User: The target is flagellar protein FliL from Aeromonadales.

Target sequence: MFRLLAFCLLLAASGPLSAQEEAAEPAGPIYYTMTPDIITNYQHSGQNLGYVRVAVDLMLERPEQLPLVENNMPLLRDALNDLLAEKNRQEIRSLPARTALADEGRQRLNDLLLQEAGQTPIRRLLFTKFLYQ

Starting minibinder sequence: GIFNSEIAYEAAKIIAKLSEEEIEALIEELDEILEEEDNPDYEDPKIMVLYLAYLKKHYPEYFYYQFPEFRQ

Predicted structure:
Amino acid sequence: MFRLLAFCLLLAASGPLSAQEEAAEPAGPIYYTMTPDIITNYQHSGQNLGYVRVAVDLMLERPEQLPLVENNMPLLRDALNDLLAEKNRQEIRSLPARTALADEGRQRLNDLLLQEAGQTPIRRLLFTKFLYQ
Amino acid sequence: GIFNSEIAYEAAKIIAKLSEEEIEALIEELDEILEEEDNPDYEDPKIMVLYLAYLKKHYPEYFYYQFPEFRQ
């Protein structure tokens, strides 16, 4: 687009160098473990309030997105606590249910990071531990 | 984590050699256990094998990230 070229000319002192260097570097996904484990309440038959301890790993699209995740960690952990607390024990017991819950978690965290910084860095979310307490 | 143990390594070695049908059967066995057990013991070698079958099927990139020596 010719309007893009005019924009680049106005910002020539800074703009085009960044785009070319980014395109030249190989970027690959990385895994990040949320520490410590997430401990939250869950519903069980509406009476016995249980606790679940969950270990979470995130697959990030690019390594340079790690500070975004780390800087927003309390927000992300709170969102996962809320998500886990929404489910009763039967909804999170089976492996298909846990896989679906992990994808729902991924979407919620990306929605929050989209609002905070305009990025959706989380490609995968998985639970590496589920322990009821 | 839990994947840095001798138990996890031996389980991954087993999983890396299994067919897709064998992996599916192990996943169903874990799912049956989870229907009745609140806290399966992931340090139990049998449970670790079942769990790694699930990981290899549903999160293969993560499986090979944890056990890069079994990449093809």
């Amino acid at each position: 687009m010719f309007r893009l070229l005019a924009f680049c000319l106005l910002l020539a002192a800074s703009g085009p160098l960044s785009a070319q260097e980014e395109a030249a570097e190989p970027a690959g996904p990385i895994y990040y473990t949320m520490t410590p484990d997430i401990i939250t309440n869950y519903q069980h038959s509406g009476q016995n309030l249980g606790y679940v301890r969950v270990a979470v790993d995130l697959m990030l699209e690019r390594p340079e997105q790690l500070p975004l995740v780390e800087n927003n960690m309390p927000l992300l952990r709170d969102a996962l606590n809320d998500l886990l607390a929404e489910k009763n024990r039967q909804e999170i017991r089976s492996l298909p249910a846990r896989t679906a819950l992990a994808d729902e978690g991924r979407q919620r965290l990306n929605d929050l990071l989209l609002q905070e910084a305009g990025q959706t860095p989380i490609r995968r979310l998985l639970f590496t531990k589920f322990l009821y307490q | 984590g839990i994947f840095n143990s001798e138990i996890a390594y031996e389980a991954a070695k087993i999983i890396a050699k299994l067919s897709e049908e064998e992996i599916e059967a192990l996943i169903e066995e874990l799912d049956e256990i989870l229907e009745e057990e609140d806290n399966p013991d992931y340090e139990d070698p049998k449970i670790m094998v079942l769990y790694l079958a699930y990981l290899k099927k549903h999160y293969p990139e993560y499986f090979y990230y944890q056990f890069p020596e079994f990449r093809q």

Every structure and binding outcome here is computed, and none is measured.

Can you tell me whether D31N/D38E/Y42W/E61P improves or worsens binding to the target?

Reply: It worsens predicted binding greatly, so the starting design stays the reference. There, binder Asp31 hydrogen-bonds to the backbone of target Leu95, and binder Asp38 forms salt bridges with target Arg89 and Arg93. The binder's Tyr42 and Glu61 make little or no contact. The mutant cannot be placed reliably on the target, and no single mutation can be blamed.

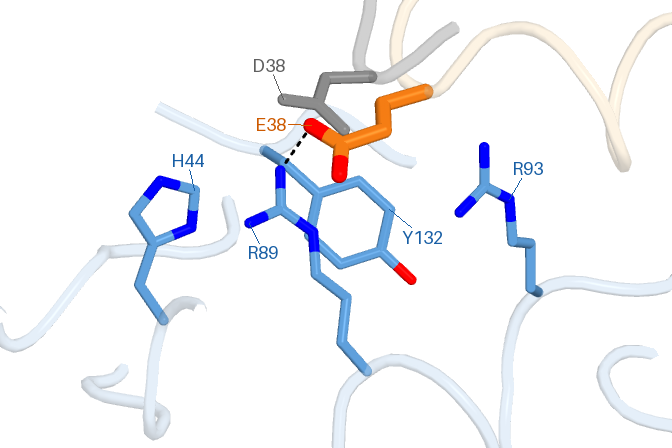
D38E is shown near target Arg89, Arg93 and Tyr132, with the old side chain gray, the new one orange and target residues blue. Throughout, dashed lines are the polar contacts of just the one model drawn; some don't hold up in repeat predictions, and the text doesn't count them.

User: Is E10I/N39Y harmful or helpful to the complex?

Reply: Harmful, by prediction. Binder Glu10 in helix 1 has no stable contact, whereas the loop residue Asn39 rests against target Leu131 and Tyr132 and hydrogen-bonds to the latter's backbone. The mutant has no dependable binding position. A tyrosine ring may be a poor substitute for that small amide, though E10I could also contribute.

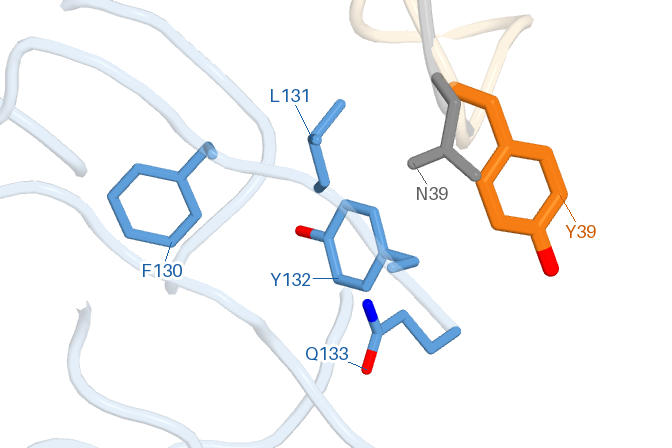
N39Y is overlaid on the reference pose beside target Leu131 and Tyr132.

User: Does L34N/E35D/N39W/Y59E make this a better or a worse binder?

Reply: A much worse binder, as modelled. In the reference, binder Leu34 and Glu35 make backbone hydrogen bonds with target Arg93, and Leu34 also meets target Leu95. Binder Asn39 bonds to target Tyr132, while binder Tyr59 lies against target Arg124 and Leu126. With all these sites altered together, no convincing complex emerges and their effects cannot be separated.

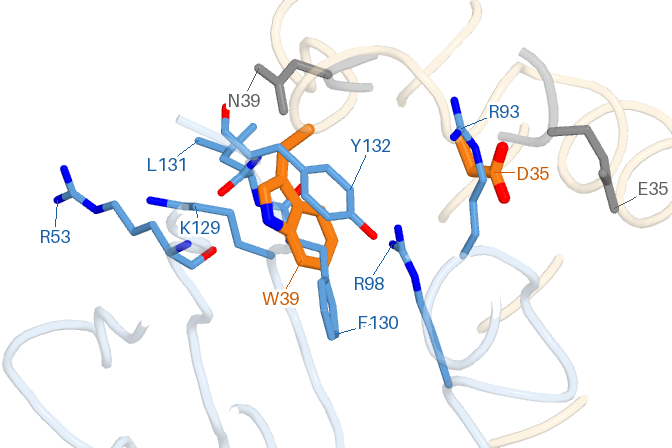
N39W and E35D are superimposed on the reference pose near target Arg93, Leu131 and Tyr132.

User: Determine whether L34Q/L55R retains, exceeds or falls short of the reference's binding.

Reply: It falls short in the prediction. Binder Leu34 in helix 2 sits against target Leu95, and binder Leu55 in helix 3 just grazes target Leu126. The mutant's placement is uncertain, but polar or charged side chains plausibly suit these nonpolar neighbors less well.

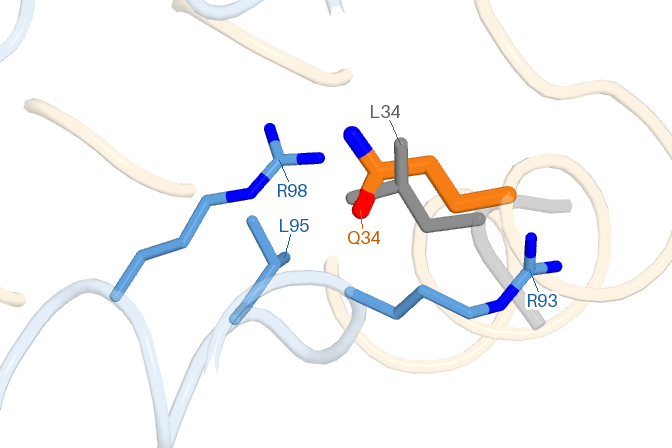
L34Q appears with target Arg93, Leu95 and Arg98.

User: Does L34D alone improve or worsen binding?

Reply: It worsens computed binding sharply. The reference's contact between binder Leu34 and target Leu95 gives way to a complex too uncertain to read. This single mutation shows that position 34 matters, probably because aspartate puts a charge where nonpolar packing is needed and is also less comfortable in a helix.

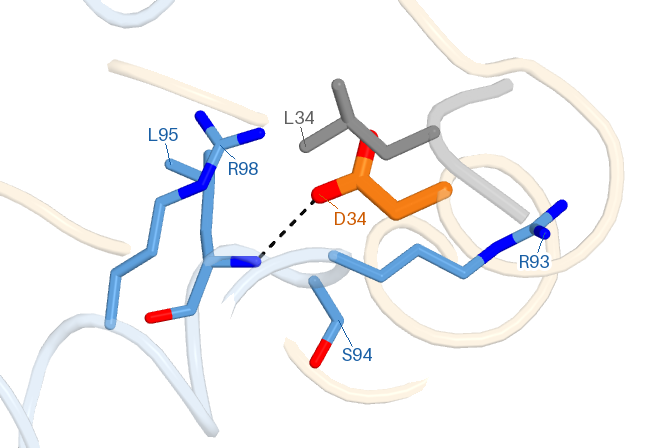
L34D is drawn among target Arg93, Ser94, Leu95 and Arg98.

User: Is A8D/A16E/N39Y/Q66K harmful or helpful to the complex?

Reply: It is predicted to be harmful. Of these binder residues, only Asn39 steadily touches the target, at Leu131 and Tyr132, and the mutant finds no clear position. A second setback involving N39Y casts suspicion on the tyrosine, although the new charges could disturb the binder's own fold.

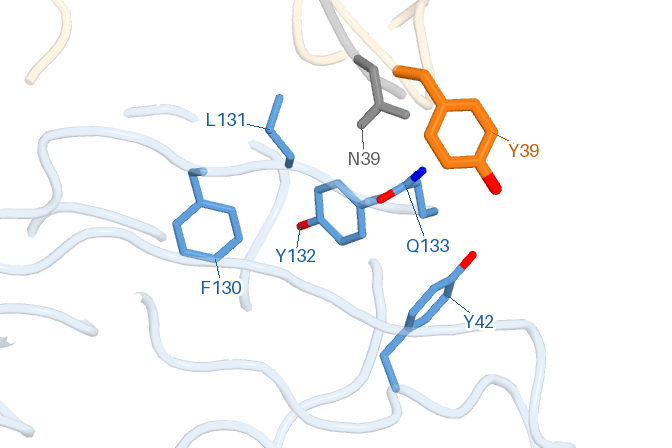
N39Y is shown beside target Phe130, Leu131, Tyr132 and Gln133.

User: Could you assess whether L34P makes a better or a worse binder?

Reply: A far worse binder is predicted, with no trustworthy arrangement on the target. Binder Leu34 uses its side chain against target Leu95 and its backbone to bond with target Arg93. Proline tends to distort helices, so it could upset both interactions.

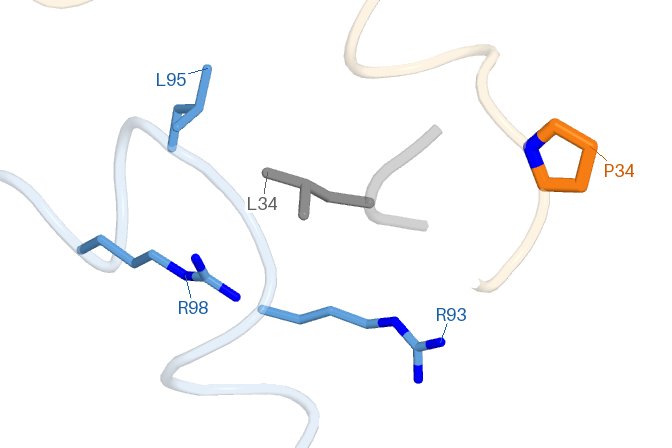
L34P is laid over the reference pose near target Arg93, Leu95 and Arg98.

User: Does E35Q/Q66A retain, exceed or fall short of the reference's binding?

Reply: It exceeds it in the prediction and becomes the reference. Binder Gln35 keeps the backbone hydrogen bond to target Arg93, and binder position 66 still has no lasting contact. Elsewhere, binder Leu55 now settles against target Leu126. That packing may help, but the mutated residues' own contacts do not explain the gain.

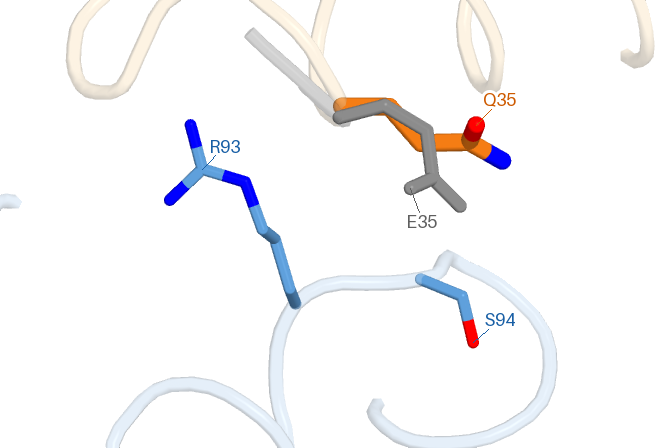
E35Q appears next to target Arg93 and Ser94.

User: Can you tell me whether L34V improves or worsens binding?

Reply: Neither; it looks neutral in the model and is not carried forward. Binder Val34 keeps the backbone bond to target Arg93 and the contact with target Leu95. Leucine's contact with target Arg98 goes, while binder Gln35 gains one with target Ser94. A smaller hydrophobic side chain apparently suffices.

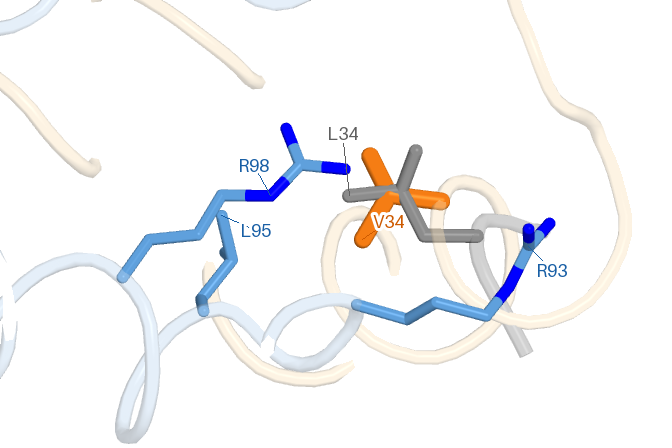
L34V is shown with target Arg93, Leu95 and Arg98.

User: Is E61K harmful or helpful to the complex?

Reply: Very harmful, according to the prediction. In the current reference, binder Glu61 in helix 4 engages three target residues: Arg124 through a salt bridge, Met59 through packing and Tyr31 through a backbone hydrogen bond. The mutant has no credible binding position, likely because lysine turns attraction to that arginine into repulsion.

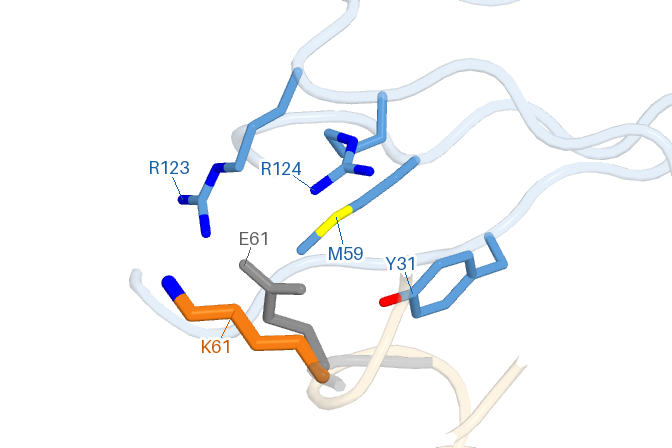
E61K is drawn near target Tyr31, Met59, Arg123 and Arg124.

User: Does E61G make a better or a worse binder?

Reply: A worse binder, as computed. Binder Gly61 preserves the backbone bond to target Tyr31 but has no side chain to reach target Met59 or Arg124. The penalty is smaller than with lysine, consistent with removing a favorable charge costing less than reversing it.

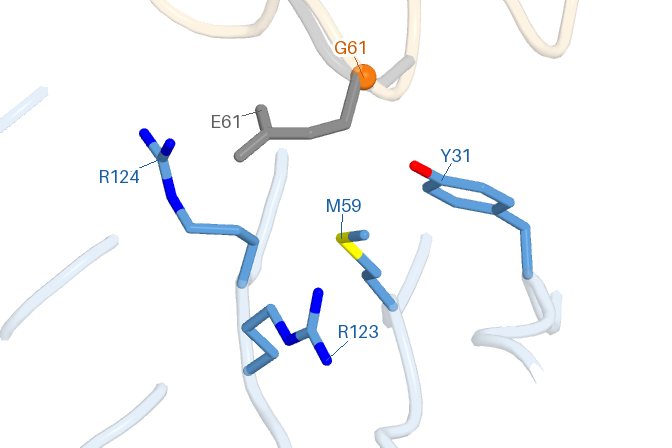
E61G appears with target Tyr31, Met59, Arg123 and Arg124.

User: Determine whether D31M/Y62N retains, exceeds or falls short of the reference's binding.

Reply: It is expected to fall far short. Binder Asp31 hydrogen-bonds to the backbone of target Leu95. Binder Tyr62 nestles among target Tyr31, Asp57 and Leu126, hydrogen-bonding to that aspartate. Methionine probably cannot replace the first interaction, nor asparagine the ring's reach, but the mutant's pose is unreliable and either change could dominate.

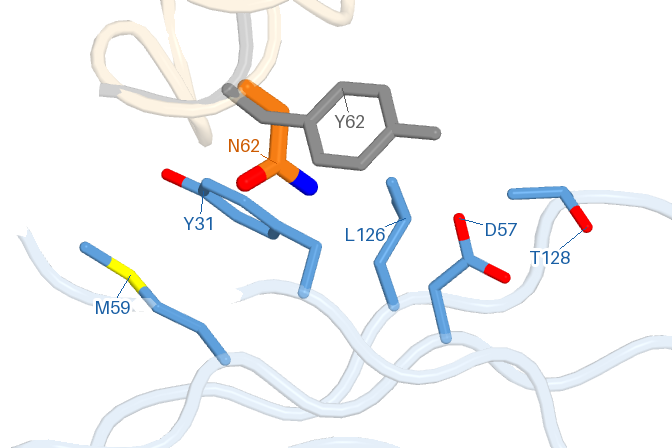
Y62N is overlaid on the reference pose near target Tyr31, Asp57 and Leu126.

User: Does N39Q improve or worsen binding?

Reply: It improves predicted binding, and this mutant becomes the reference. Binder Gln39 keeps the hydrogen bond to the backbone of target Tyr132, though packing against target Leu131 drops out here. Binder Asp38 gains a backbone-to-backbone bond with target Tyr132, and binder Phe3 and Gln35 meet target Thr128 and Ser94, respectively. The longer amide may let the loop sit better along the target strand.

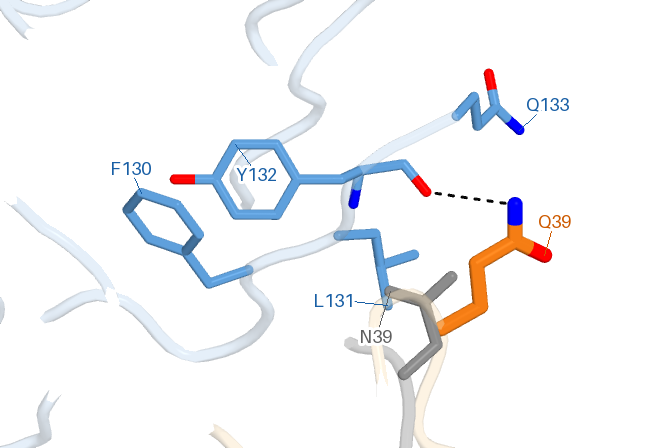
N39Q is shown alongside target Phe130, Leu131, Tyr132 and Gln133.

User: Is I27L/D31V harmful or helpful to the complex?

Reply: Severely harmful in the prediction, which yields no well-defined complex. Binder Ile27 only brushes target Leu95, while binder Asp31 lies against it and hydrogen-bonds to its backbone. Valine's side chain cannot make that bond, a plausible cause, although D31V is not tested alone.

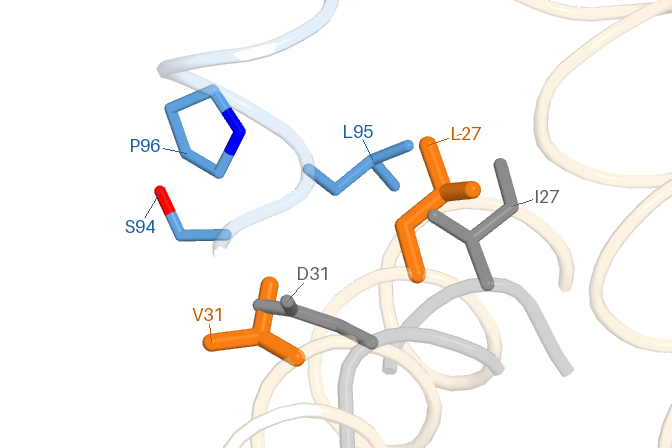
D31V and I27L appear near target Ser94, Leu95 and Pro96.

User: Could you assess whether I7E/Y9K/L34V/V49L makes a better or a worse binder?

Reply: A better binder is predicted, so all four mutations enter the reference. Binder Val34 keeps its contacts with target Arg93 and Leu95 and adds target Arg98. Binder positions 7, 9 and 49 make no steady contact before or after. Meanwhile, binder Asp38 loses its salt bridge to target Arg89, and binder Pro40 leaves target Leu131. The contacts do not readily explain the gain, and since L34V alone looks neutral in an earlier reference, the other mutations may act through the binder's fold.

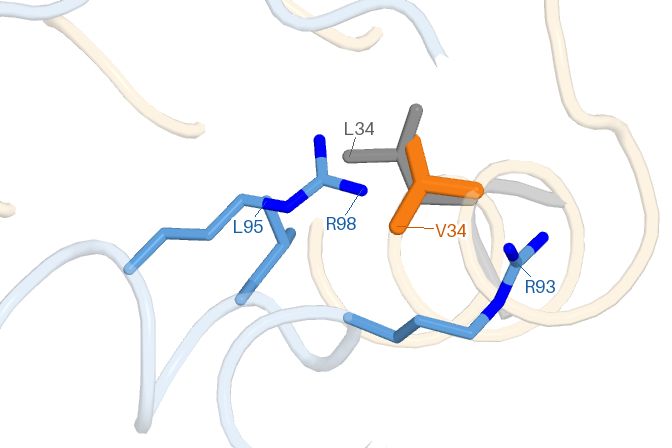
L34V is drawn beside target Arg93, Leu95 and Arg98.

User: Does E61Y retain, exceed or fall short of the reference's binding?

Reply: It falls short, as modelled. Binder Tyr61 still touches target Met59 but loses the salt bridge to target Arg124 and the backbone bond to target Tyr31. Binder Leu55 also parts from target Leu126, although binder Asp38 regains target Arg89. As with lysine and glycine, the missing negative charge seems important.

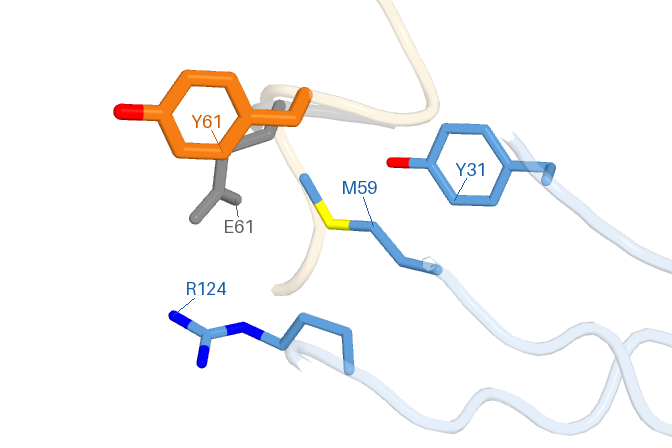
E61Y is shown with target Tyr31, Met59 and Arg124.

User: Can you tell me whether I2F/E36L/D38N/Y42L improves or worsens binding?

Reply: It worsens predicted binding greatly. Binder Asn38 loses aspartate's salt bridge with target Arg93 and its hold on target Tyr132. In this reference, binder Tyr42 lies across target Lys129 and Leu131 and hydrogen-bonds to the backbone of target Phe130; leucine merely skims target Thr128. Binder Val34 also loses its bond to target Arg93, while binder Gln39 gains packing against target Tyr132. Binder positions 2 and 36 hardly engage the target, so D38N and Y42L are the likelier causes.

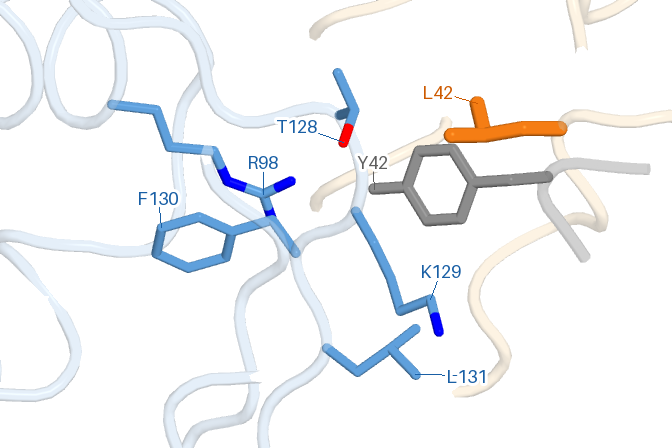
Y42L appears near target Thr128, Lys129, Phe130 and Leu131.

User: Is V34T/Y51F harmful or helpful to the complex?

Reply: Harmful, as computed. Binder Thr34 loses valine's packing against target Leu95 and its backbone bond to target Arg93. Binder Phe51, lacking tyrosine's hydroxyl, no longer hydrogen-bonds to the backbone of target Phe127, and the bond from binder Glu61 to target Tyr31 also disappears. Adding a hydroxyl at a nonpolar contact and removing one from a polar contact could each contribute.

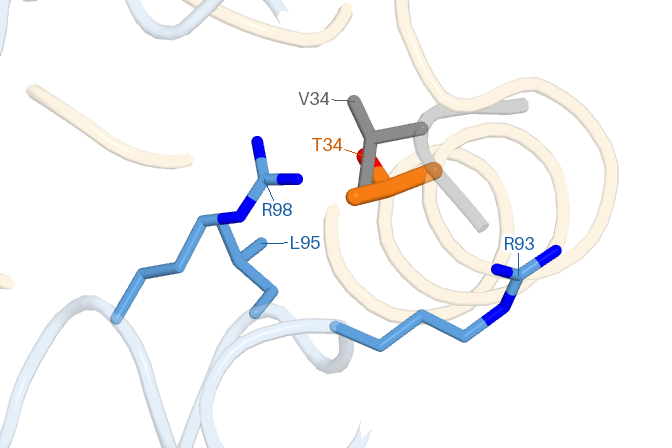
V34T is drawn with target Arg93, Leu95 and Arg98.

User: Does D38N/Y42F make a better or a worse binder?

Reply: A worse binder, by prediction. Binder Asn38 again lets go of target Arg93 and Tyr132, and binder Phe42 only grazes the target strand, without the bond to target Phe130. Binder Val34 switches its backbone bond from target Arg93 to Tyr132, and binder Leu55 loses target Leu126. The charge and hydroxyl may both anchor this loop, though their effects are not separated.

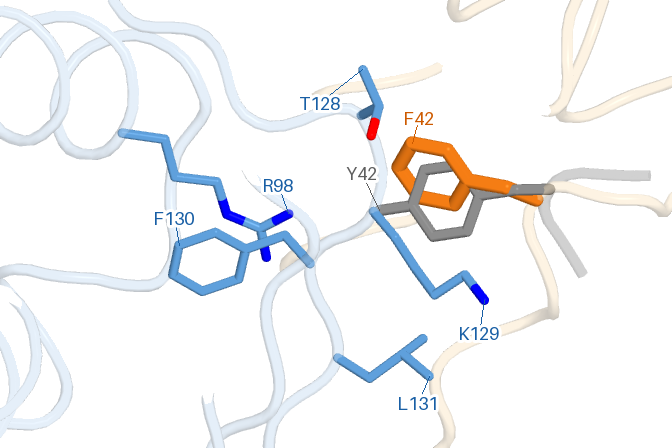
Y42F is shown beside target Thr128, Lys129, Phe130 and Leu131.

User: Which design is best overall, and what does this target want from a binder?

Reply: The best carries I7E/Y9K/L34V/E35Q/N39Q/V49L/Q66A. It is predicted to bind far better than the start, with a confidently modelled interface.

Its sequence is: GIFNSEEAKEAAKIIAKLSEEEIEALIEELDEIVQEEDQPDYEDPKIMLLYLAYLKKHYPEYFYYAFPEFRQ

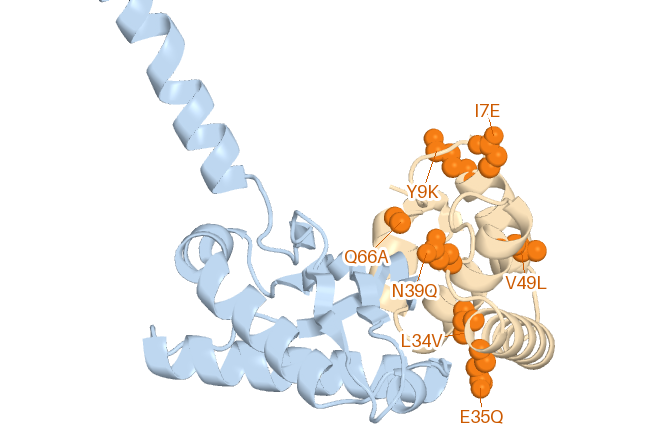
The final complex shows the target in pale blue and the binder in pale orange, with side chains that differ from the start as orange spheres.

The predictions favor a binder that holds three areas. Around target Leu95, they favor nonpolar packing from the binder's Leu30, Tyr54 and a leucine or valine at 34, with Asp31 bonding to the target backbone.

Along the target strand from Phe127 to Tyr132, they favor side chains that hydrogen-bond to the backbone: glutamine over asparagine at binder position 39, and tyrosines at 42 and 51. Beside them, binder Asp38 pairs with target Arg93.

Around target Arg124, Leu126 and Tyr31, they favor glutamate at binder position 61 for the salt bridge, surrounded by packing from the binder's Leu55, Tyr59, Tyr62 and Tyr65.

The evidence is firmest at binder positions 34, 39 and 61, where single mutations isolate the effect. The predictions disfavor aspartate or proline at 34 and lysine, glycine or tyrosine at 61. Combined mutants also suggest avoiding other polar residues at 34, large aromatics at 39, replacement of Asp31 or Asp38, and loss of the hydrogen-bonding tyrosines.